Reading an antibody interface on acyl carrier protein

The binder covers a face of the target built from its first residues, the start of its first helix, a short loop and a stretch of later helix. Much of this face is acidic or polar, with small greasy patches and one lysine. The target is a bacterial acyl carrier protein, which carries growing acyl chains during fatty acid synthesis. The binder is an antibody Fv, a heavy-chain and a light-chain variable domain, and its residues are numbered sequentially along each chain. All structures and outcomes here are computed, not measured, so whether any design really binds is unknown.

Target sequence: MSQVNQRVRQLLSDVLGVPVEQIGEKATRDDFQNWDSAANVQLLMAIEGEFGVTLSVDDAADLLSVELIVAILTERGVS

Starting binder, heavy chain then light chain: VH: EVQLQQSGPELVKPGASVKISCKTSGYDFTSHDIYWVKQSLGKSLEWIGGNLIGIGMTTYKQFFKGKATLTVDKSSSTAYMELRSLTSEDSAVYYCARESSESSEVMDFWGQGTSVTVSS VL: DIVMTQSQKFMSTSVGDRVSVTCKSSQNIDNFLAWYQQKPGQSPKALIYSASTRFSGVPDHFTGSGSGTDFTLTISNVQSADLAEYFCQQYYSDPPTFGGGTKLEIK

This is the structural model for those sequences.
Amino acid sequence: MSQVNQRVRQLLSDVLGVPVEQIGEKATRDDFQNWDSAANVQLLMAIEGEFGVTLSVDDAADLLSVELIVAILTERGVS
Amino acid sequence: EVQLQQSGPELVKPGASVKISCKTSGYDFTSHDIYWVKQSLGKSLEWIGGNLIGIGMTTYKQFFKGKATLTVDKSSSTAYMELRSLTSEDSAVYYCARESSESSEVMDFWGQGTSVTVSS
Amino acid sequence: DIVMTQSQKFMSTSVGDRVSVTCKSSQNIDNFLAWYQQKPGQSPKALIYSASTRFSGVPDHFTGSGSGTDFTLTISNVQSADLAEYFCQQYYSDPPTFGGGTKLEIK
């Protein structure tokens, strides 16, 4: 699912204002100081818009790493 | 030195189960996913699924749901694949392989393979 | 699933030759393509990722090219150690899928 990973990293790049090249395929919130709760609200909206999905409250609480976000999207049928 | 050491060959009867181990060394086990690949005689490689170790999840190709069960033991840095209800179609060499540092779902280090032969 | 086709199942060559192994995907996969080498009796070895980028330690006489649906692995100045089966793999969408392989033999 590397194209989904790439698209998630691009969304995160846009939200955080960080070049996408600095966001690894397994990047976590701990890797970026500006990846806080406010950023996650923006990220949630960006993900829902990009992939045409609606994430649950539990899914939204799990926006903790690129890999986990991709796994959630996979469970929601994104390929 | 990165190494993936798989358990030895299996000769089994139809309907049996086997559990293949993949012991890793030379890197942080939780830093890389482990994928499983089937190679039947005279045929191509077929991706089975993956242990997404860092996030505690597994993923499967649809065909292998119900056939394969992927688990890990973090304390021993070992991944496992159990194959159940074996038939002659399951006879193959099975590989575990490590997710590359360069790209997810590309496999840089492979185990030596485990031959599974299902005979009546 | 994305079907990967390697239309040449066998290729014969001589040491010193240049050969091209082709791979075609059933849909656009951008550059999400890898090449593997499998020598007889051995497990696969990764050669190329992102269609054209060599893994560390892979000799520079292996060259990957292509994007979208048509991909090529070129082996220039073939050596006896290059006698193997070569597989392409897409990783654009799950599940990752492999081509049928191309066996390279010496005349």
């Amino acid at each position: 699912m590397s194209q989904v990973n790439q698209r998630v990293r691009q969304l995160l790049s846009d939200v955080l204002g960080v070049p996408v090249e600095q966001i690894g395929e397994k990047a976590t919130r701990d890797d970026f100081q500006n990846w806080d709760s406010a950023a996650n609200v923006q990220l949630l909206m960006a993900i829902e818009g990009e992939f045409g999905v609606t994430l649950s409250v539990d899914d939204a609480a799990d926006l903790l790493s690129v890999e986990l976000i991709v796994a959630i999207l996979t469970e929601r049928g994104v390929s | 030195e990165v190494q993936l050491q798989q358990s030895g060959p299996e000769l089994v009867k139809p309907g049996a189960s086997v559990k293949i181990s993949c012991k890793t060394s030379g890197y942080d086990f939780t830093s890389h996913d482990i994928y499983w690949v089937k190679q039947s005689l005279g045929k191509s490689l077929e991706w089975i699924g993956g242990n997404l170790i860092g996030i505690g999840m597994t993923t499967y190709k649809q065909f292998f749901k119900g056939k394969a069960t992927l688990t890990v033991d973090k304390s021993s840095s070992t991944a496992y694949m159990e194959l159940r209800s074996l038939t002659s179609e399951d006879s193959a060499v099975y590989y575990c392989a490590r997710e590359s540092s360069e790209s997810s779902e590309v496999m840089d280090f492979w185990g030596q393979g485990t031959s599974v032969t299902v005979s009546s | 699933d994305i079907v990967m086709t390697q239309s040449q199942k066998f290729m014969s060559t001589s040491v010193g030759d240049r050969v091209s192994v082709t791979c075609k995907s059933s849909q656009n996969i951008d550059n999400f393509l890898a090449w593997y080498q499998q020598k007889p009796g051995q497990s696969p070895k990764a050669l190329i990722y992102s269609a054209s980028t060599r893994f560390s330690g892979v000799p520079d006489h292996f060259t990957g090219s292509g994007s979208g649906t048509d991909f090529t692995l070129t082996i220039s100045n073939v050596q006896s150690a290059d006698l193997a089966e070569y597989f392409c793999q897409q990783y654009y969408s799950d599940p990752p899928t492999f081509g049928g392989g191309t066996k390279l033999e010496i005349k």

On the target, M1, S2, Q3 and Q6 lie near the light chain. The heavy chain faces E25 and K26 in a loop, and E67, L68, A71 and E75 along a helix. In the starting model, heavy-chain I55 and M57 pack on that helix, heavy-chain D33 and E99 pair with K26, and light-chain F32, Y91 and Y92 cover the target's first residues. Each variant below is compared with the incumbent, the best design so far.

1. What happens when heavy-chain T59 in CDR-H2 and S104 in CDR-H3 are changed together, as T59Q/S104M?
Result: the variant is expected to enhance affinity, and it becomes the incumbent. T59 has no steady contact with the target, while Q59 lightly touches A71 and T74. S104 hydrogen-bonds to E25 through its side chain, and to S2 and E25 through its backbone. M104 keeps only the backbone bond to E25, but its longer side chain packs against E25, K26 and E67. The backbone of heavy-chain S31 also gains a hydrogen bond to K26. Broader packing by M104 may help, but the two replacements are not separated, so neither earns the credit alone.

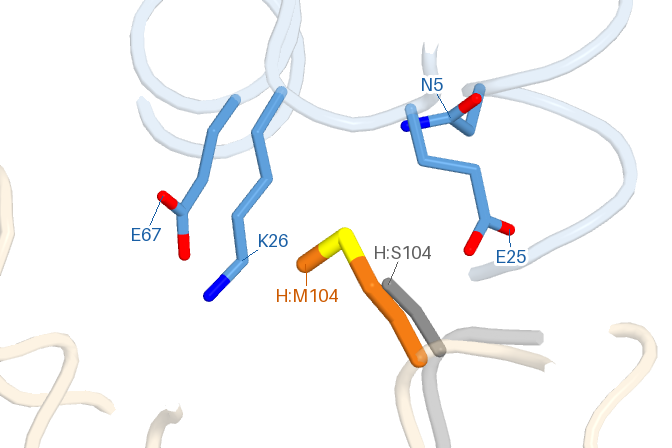
Heavy-chain S104M, with the old side chain in gray, the new one in orange and target residues N5, E25, K26 and E67 in blue. Only one of the repeated predictions is pictured each time, with dashes for its possible hydrogen bonds; some don't hold up in repeat predictions, and the text doesn't count them.

2. What does the replacement D33N do in heavy-chain CDR-H1?
Result: it is expected to enhance affinity, and the variant is the new incumbent. D33 forms a salt bridge with K26 but also sits near E67, which carries the same negative charge. N33 gives up the salt bridge and hydrogen-bonds to E67 instead. A likely reason for the gain is that a neutral side chain removes the repulsion while still offering E67 a polar partner.

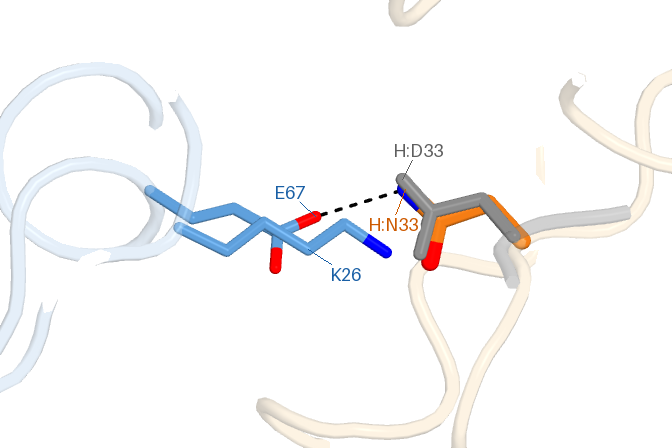
Heavy-chain D33N, shown with target residues K26 and E67.

3. How does the interface respond to L52Q in heavy-chain CDR-H2?
Result: this variant is expected to reduce affinity, so the incumbent stays. L52 only grazes E67 and A71, and Q52 grazes the same two residues. The contacts therefore do not explain the loss. One possibility is that a polar side chain is less at home here than a greasy one.

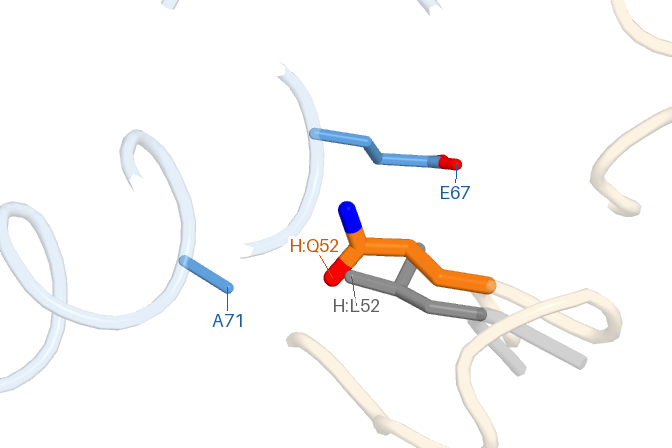
Heavy-chain L52Q, shown with target residues E67 and A71.

4. Does S93N in light-chain CDR-L3 change the outcome?
Result: affinity is expected to stay about the same, and the incumbent is kept. S93 makes slight contact with M1 and S79. The larger N93 hydrogen-bonds to Q3, yet the new bond brings no predicted benefit. The contacts do not show what offsets it.

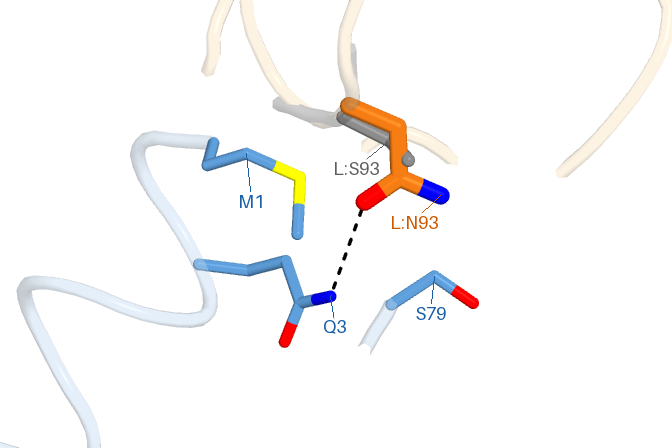
Light-chain S93N, shown with target residues M1, Q3 and S79.

5. What follows when light-chain F32 in CDR-L1 becomes glutamate, F32E?
Result: the replacement is expected to reduce affinity, and the incumbent stands. F32 packs on S2 and Q3. E32 trades that packing for side-chain hydrogen bonds to Q6 and to the backbone of M1. Elsewhere, heavy-chain S103 gains a hydrogen bond to E25, but the backbone bonds from heavy-chain S31 to K26 and from light-chain Y91 to S2 disappear. The new polar contacts probably do not repay the lost packing and backbone bonds.

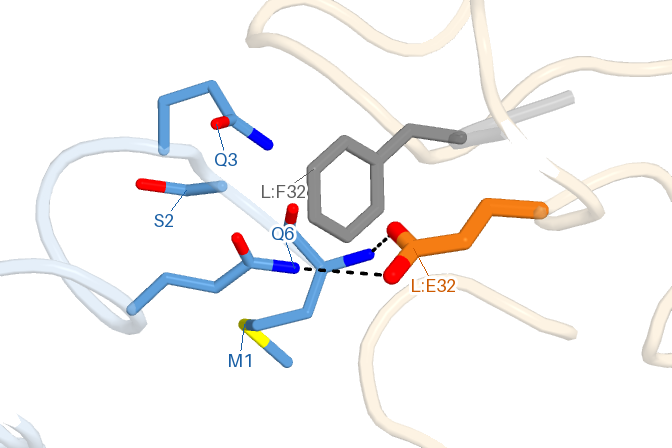
Light-chain F32E, shown with target residues M1, S2, Q3 and Q6.

6. What is the effect of I55T in heavy-chain CDR-H2?
Result: the variant is expected to reduce affinity by a large margin, and it is not carried forward. I55 packs on E67 and L68, and T55 is modelled against the same pair, so the list of contacts alone does not reveal the problem. Threonine is smaller and more polar than isoleucine, and probably offers L68 a poorer greasy surface.

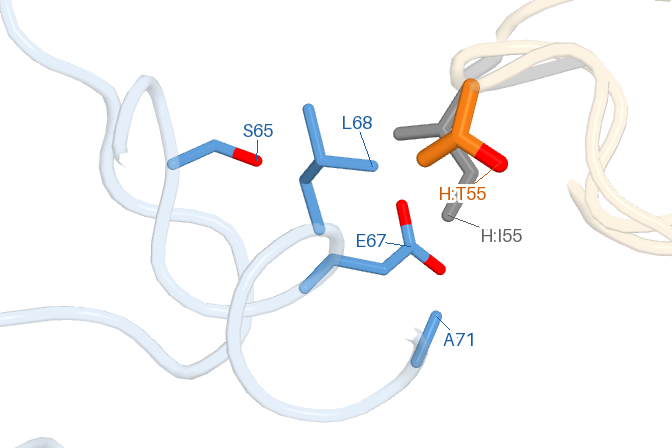
Heavy-chain I55T, shown with target residues S65, E67, L68 and A71.

7. Can light-chain CDR-L3 take proline at position 92, as Y92P?
Result: this replacement is expected to reduce affinity greatly, and the incumbent remains in place. Y92 forms backbone-to-backbone hydrogen bonds with S2 and Q3, and its side chain packs on Q3. The model does not place P92 reliably, so its new contacts cannot be described. Proline has no aromatic ring and less capacity for backbone hydrogen bonding, which may cost the loop its hold on the target's first residues.

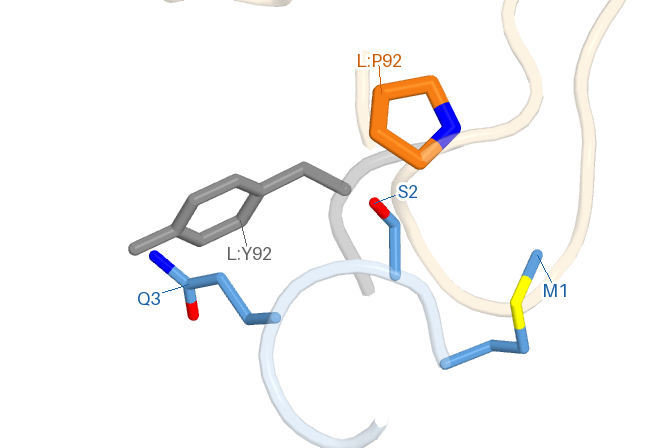
Light-chain Y92P, shown with target residues M1, S2 and Q3.

8. How does M57R in heavy-chain CDR-H2 fare?
Result: it is expected to enhance affinity, and the variant takes over as the incumbent. M57 packs on A71 and E75. R57 forms salt bridges with D62 and E75, and also packs on L68 and E75. The positive charge probably suits this acidic stretch of the target, where methionine can offer only packing.

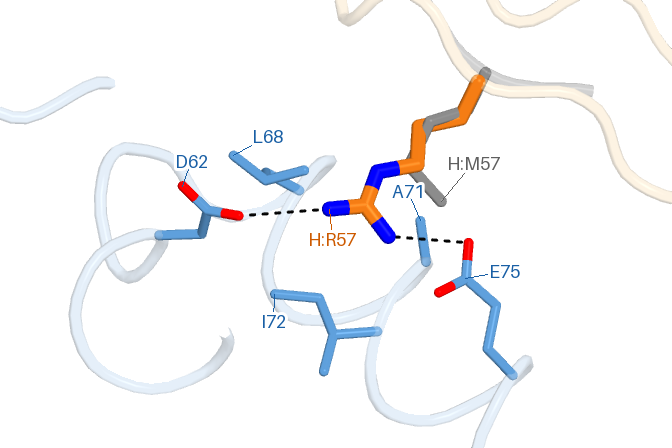
Heavy-chain M57R, shown with target residues D62, L68, A71, I72 and E75.

9. What does F32Y bring to light-chain CDR-L1?
Result: affinity is expected to hold about level, so the incumbent is unchanged. In the current model F32 makes only light contact with S2, Q3 and Q6. Y32 packs on S2 and hydrogen-bonds to Q6. Tyrosine keeps the aromatic ring and adds a polar group, but the extra bond does not translate into a predicted gain.

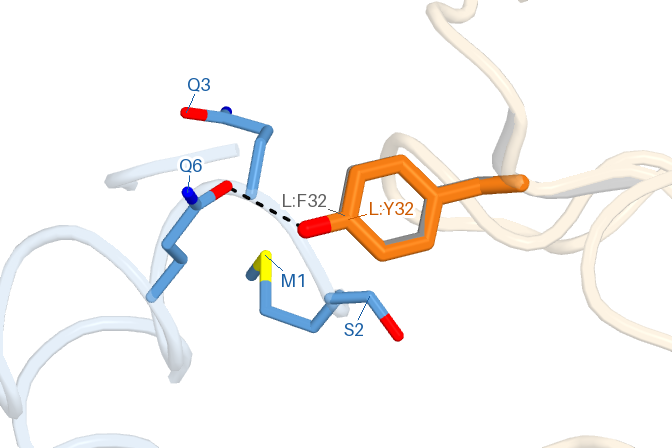
Light-chain F32Y, shown with target residues M1, S2, Q3 and Q6.

10. And if the same light-chain residue becomes methionine, F32M?
Result: no clear change in affinity is expected, and the incumbent stays. Where F32 lightly touches S2, Q3 and Q6, M32 packs on all three. Fuller packing earns nothing visible here. Since an uncharged, non-aromatic side chain does about as well as phenylalanine, an aromatic ring does not seem essential at this position.

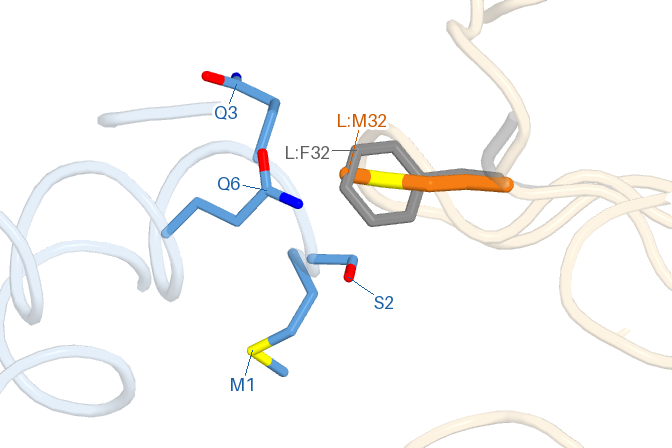
Light-chain F32M, shown with target residues M1, S2, Q3 and Q6.

11. What changes with E105T in heavy-chain CDR-H3?
Result: the variant is expected to match the incumbent, which is retained. E105 has only a slight contact with S2, and T105 has equally slight contacts with M1 and S2. Light-chain Y92 gains a backbone-to-backbone hydrogen bond with M1. With so little contact before or after, the side chain at 105 probably contributes little.

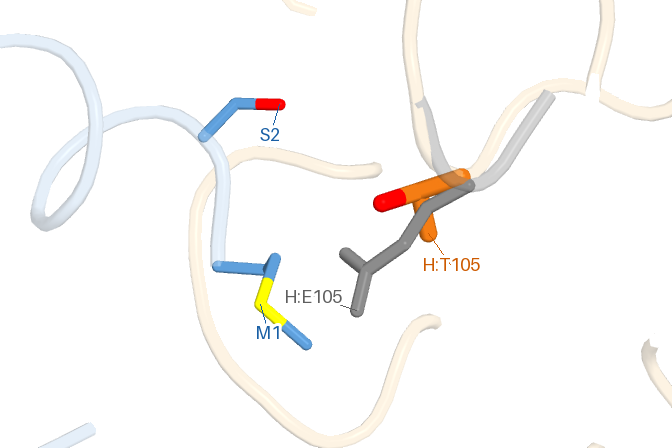
Heavy-chain E105T, shown with target residues M1 and S2.

12. How does light-chain CDR-L3 respond to D94L?
Result: affinity is expected to remain about where it was, and the incumbent is kept. D94 lightly touches T74 and S79, whereas L94 packs on T74. The swap of a charged side chain for a greasy one is tolerated, perhaps because position 94 makes so little contact to begin with.

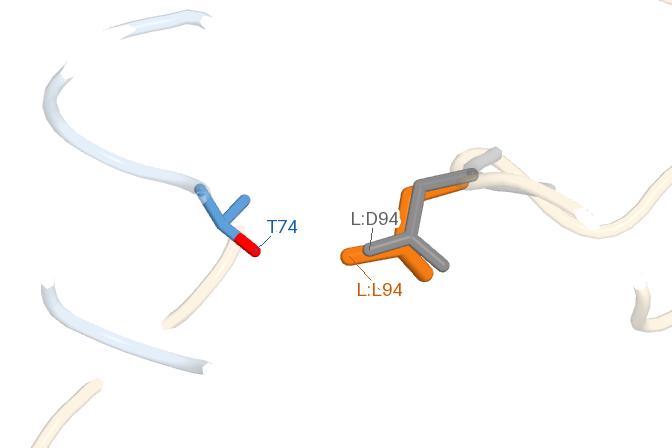
Light-chain D94L, shown with target residue T74.

13. What if light-chain Y92 in CDR-L3 is replaced by leucine, Y92L?
Result: it is expected to reduce affinity, and the incumbent is not displaced. Y92 bonds backbone-to-backbone with Q3 and packs on it. L92 still packs on Q3 and makes backbone bonds with M1, S2 and Q3, while light-chain F32 now packs on Q6. Against these gains, heavy-chain S31 loses its backbone bond to K26. The local contacts do not account for the drop, though losing the aromatic ring may contribute.

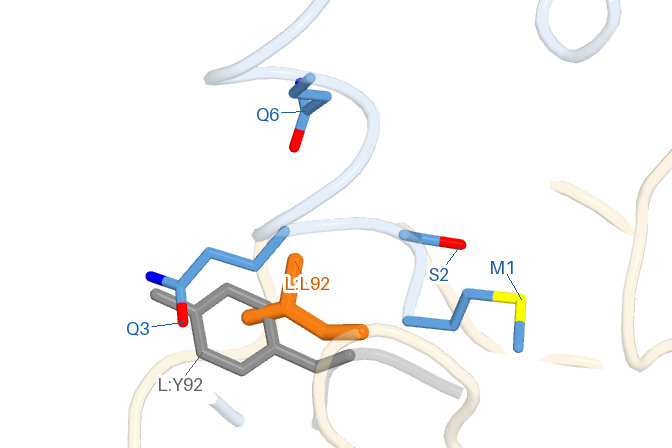
Light-chain Y92L, shown with target residues M1, S2, Q3 and Q6.

14. Is leucine a substitute for methionine at heavy-chain position 104 in CDR-H3, as M104L?
Result: the replacement is expected to reduce affinity, and the incumbent holds. M104 makes a backbone hydrogen bond to E25 and packs on E25, K26 and E67. L104 packs on E25 and K26 only, without the backbone bond or the contact with E67. Both side chains are greasy, so the difference probably lies in shape and reach.

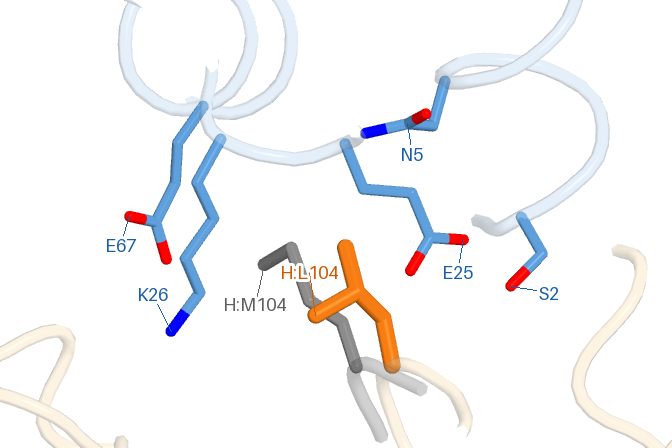
Heavy-chain M104L, shown with target residues S2, N5, E25, K26 and E67.

15. What happens when two light-chain replacements are combined, as F32M/S93N, in CDR-L1 and CDR-L3?
Result: affinity is expected to stay about the same, and the incumbent is unchanged. M32 packs on S2, Q3 and Q6, which F32 only lightly touches. N93 hydrogen-bonds to Q3, while S93 merely grazes S79. The contacts look richer, but the pair brings no more predicted benefit than either replacement alone.

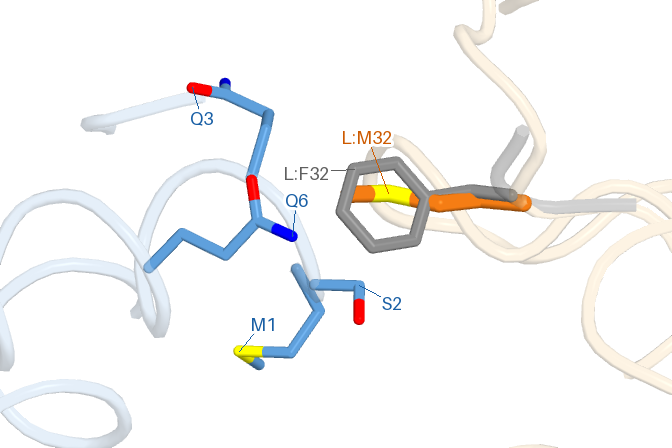
Light-chain F32M, shown with target residues M1, S2, Q3 and Q6.

The best design overall is the one carrying heavy-chain T59Q, S104M, D33N and M57R. Its predicted affinity is far better than that of the starting binder.

Final binder, heavy chain then light chain: VH: EVQLQQSGPELVKPGASVKISCKTSGYDFTSHNIYWVKQSLGKSLEWIGGNLIGIGRTQYKQFFKGKATLTVDKSSSTAYMELRSLTSEDSAVYYCARESSESMEVMDFWGQGTSVTVSS VL: DIVMTQSQKFMSTSVGDRVSVTCKSSQNIDNFLAWYQQKPGQSPKALIYSASTRFSGVPDHFTGSGSGTDFTLTISNVQSADLAEYFCQQYYSDPPTFGGGTKLEIK

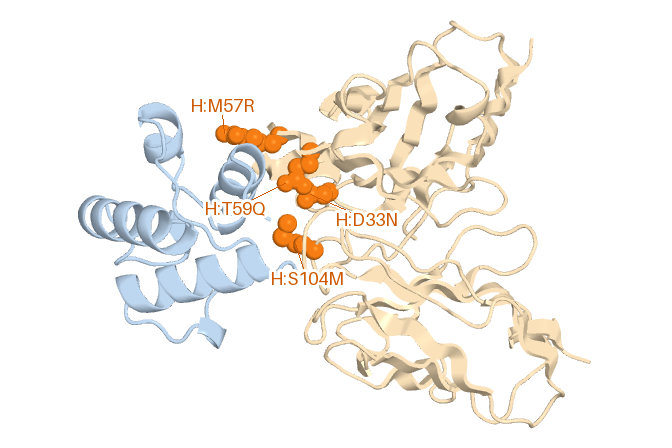
The whole final complex, with the target in pale blue, the binder in pale orange and the side chains that differ from the start as orange spheres.

What this target wants from a binder

The predictions favor a heavy chain that matches the target's acidic helix with a mixture of greasy and positively charged side chains. At heavy-chain 55, keep isoleucine against E67 and L68; threonine is predicted to be much worse. At 57, arginine suits D62 and E75 better than methionine does. At 33, near E67, a neutral polar asparagine is favored over a negative aspartate. At 52, leucine is preferred to glutamine, though the contacts do not say why.

In heavy-chain CDR-H3, methionine at 104 is favored over leucine. Its advantage over the original serine is less certain, because S104M arrives together with T59Q. E99 forms a salt bridge with K26 in the final model, but no variant tests it.

On the light chain, Y92 matters most among the positions tested. Tyrosine is favored there, leucine is worse, and proline is much worse. Nearby, Y91 holds S2 through its backbone, although it is never varied. Position 32 accepts phenylalanine, tyrosine or methionine, but glutamate is disfavored.

The replacements tested at light-chain 93 and 94 and heavy-chain 105 make little predicted difference, so these are poor places to look for large gains. The main things to avoid are negative charge beside E67, a smaller polar residue at heavy-chain 55, and proline at light-chain 92. A further caution is that an added hydrogen bond or more packing does not by itself promise a better predicted binder.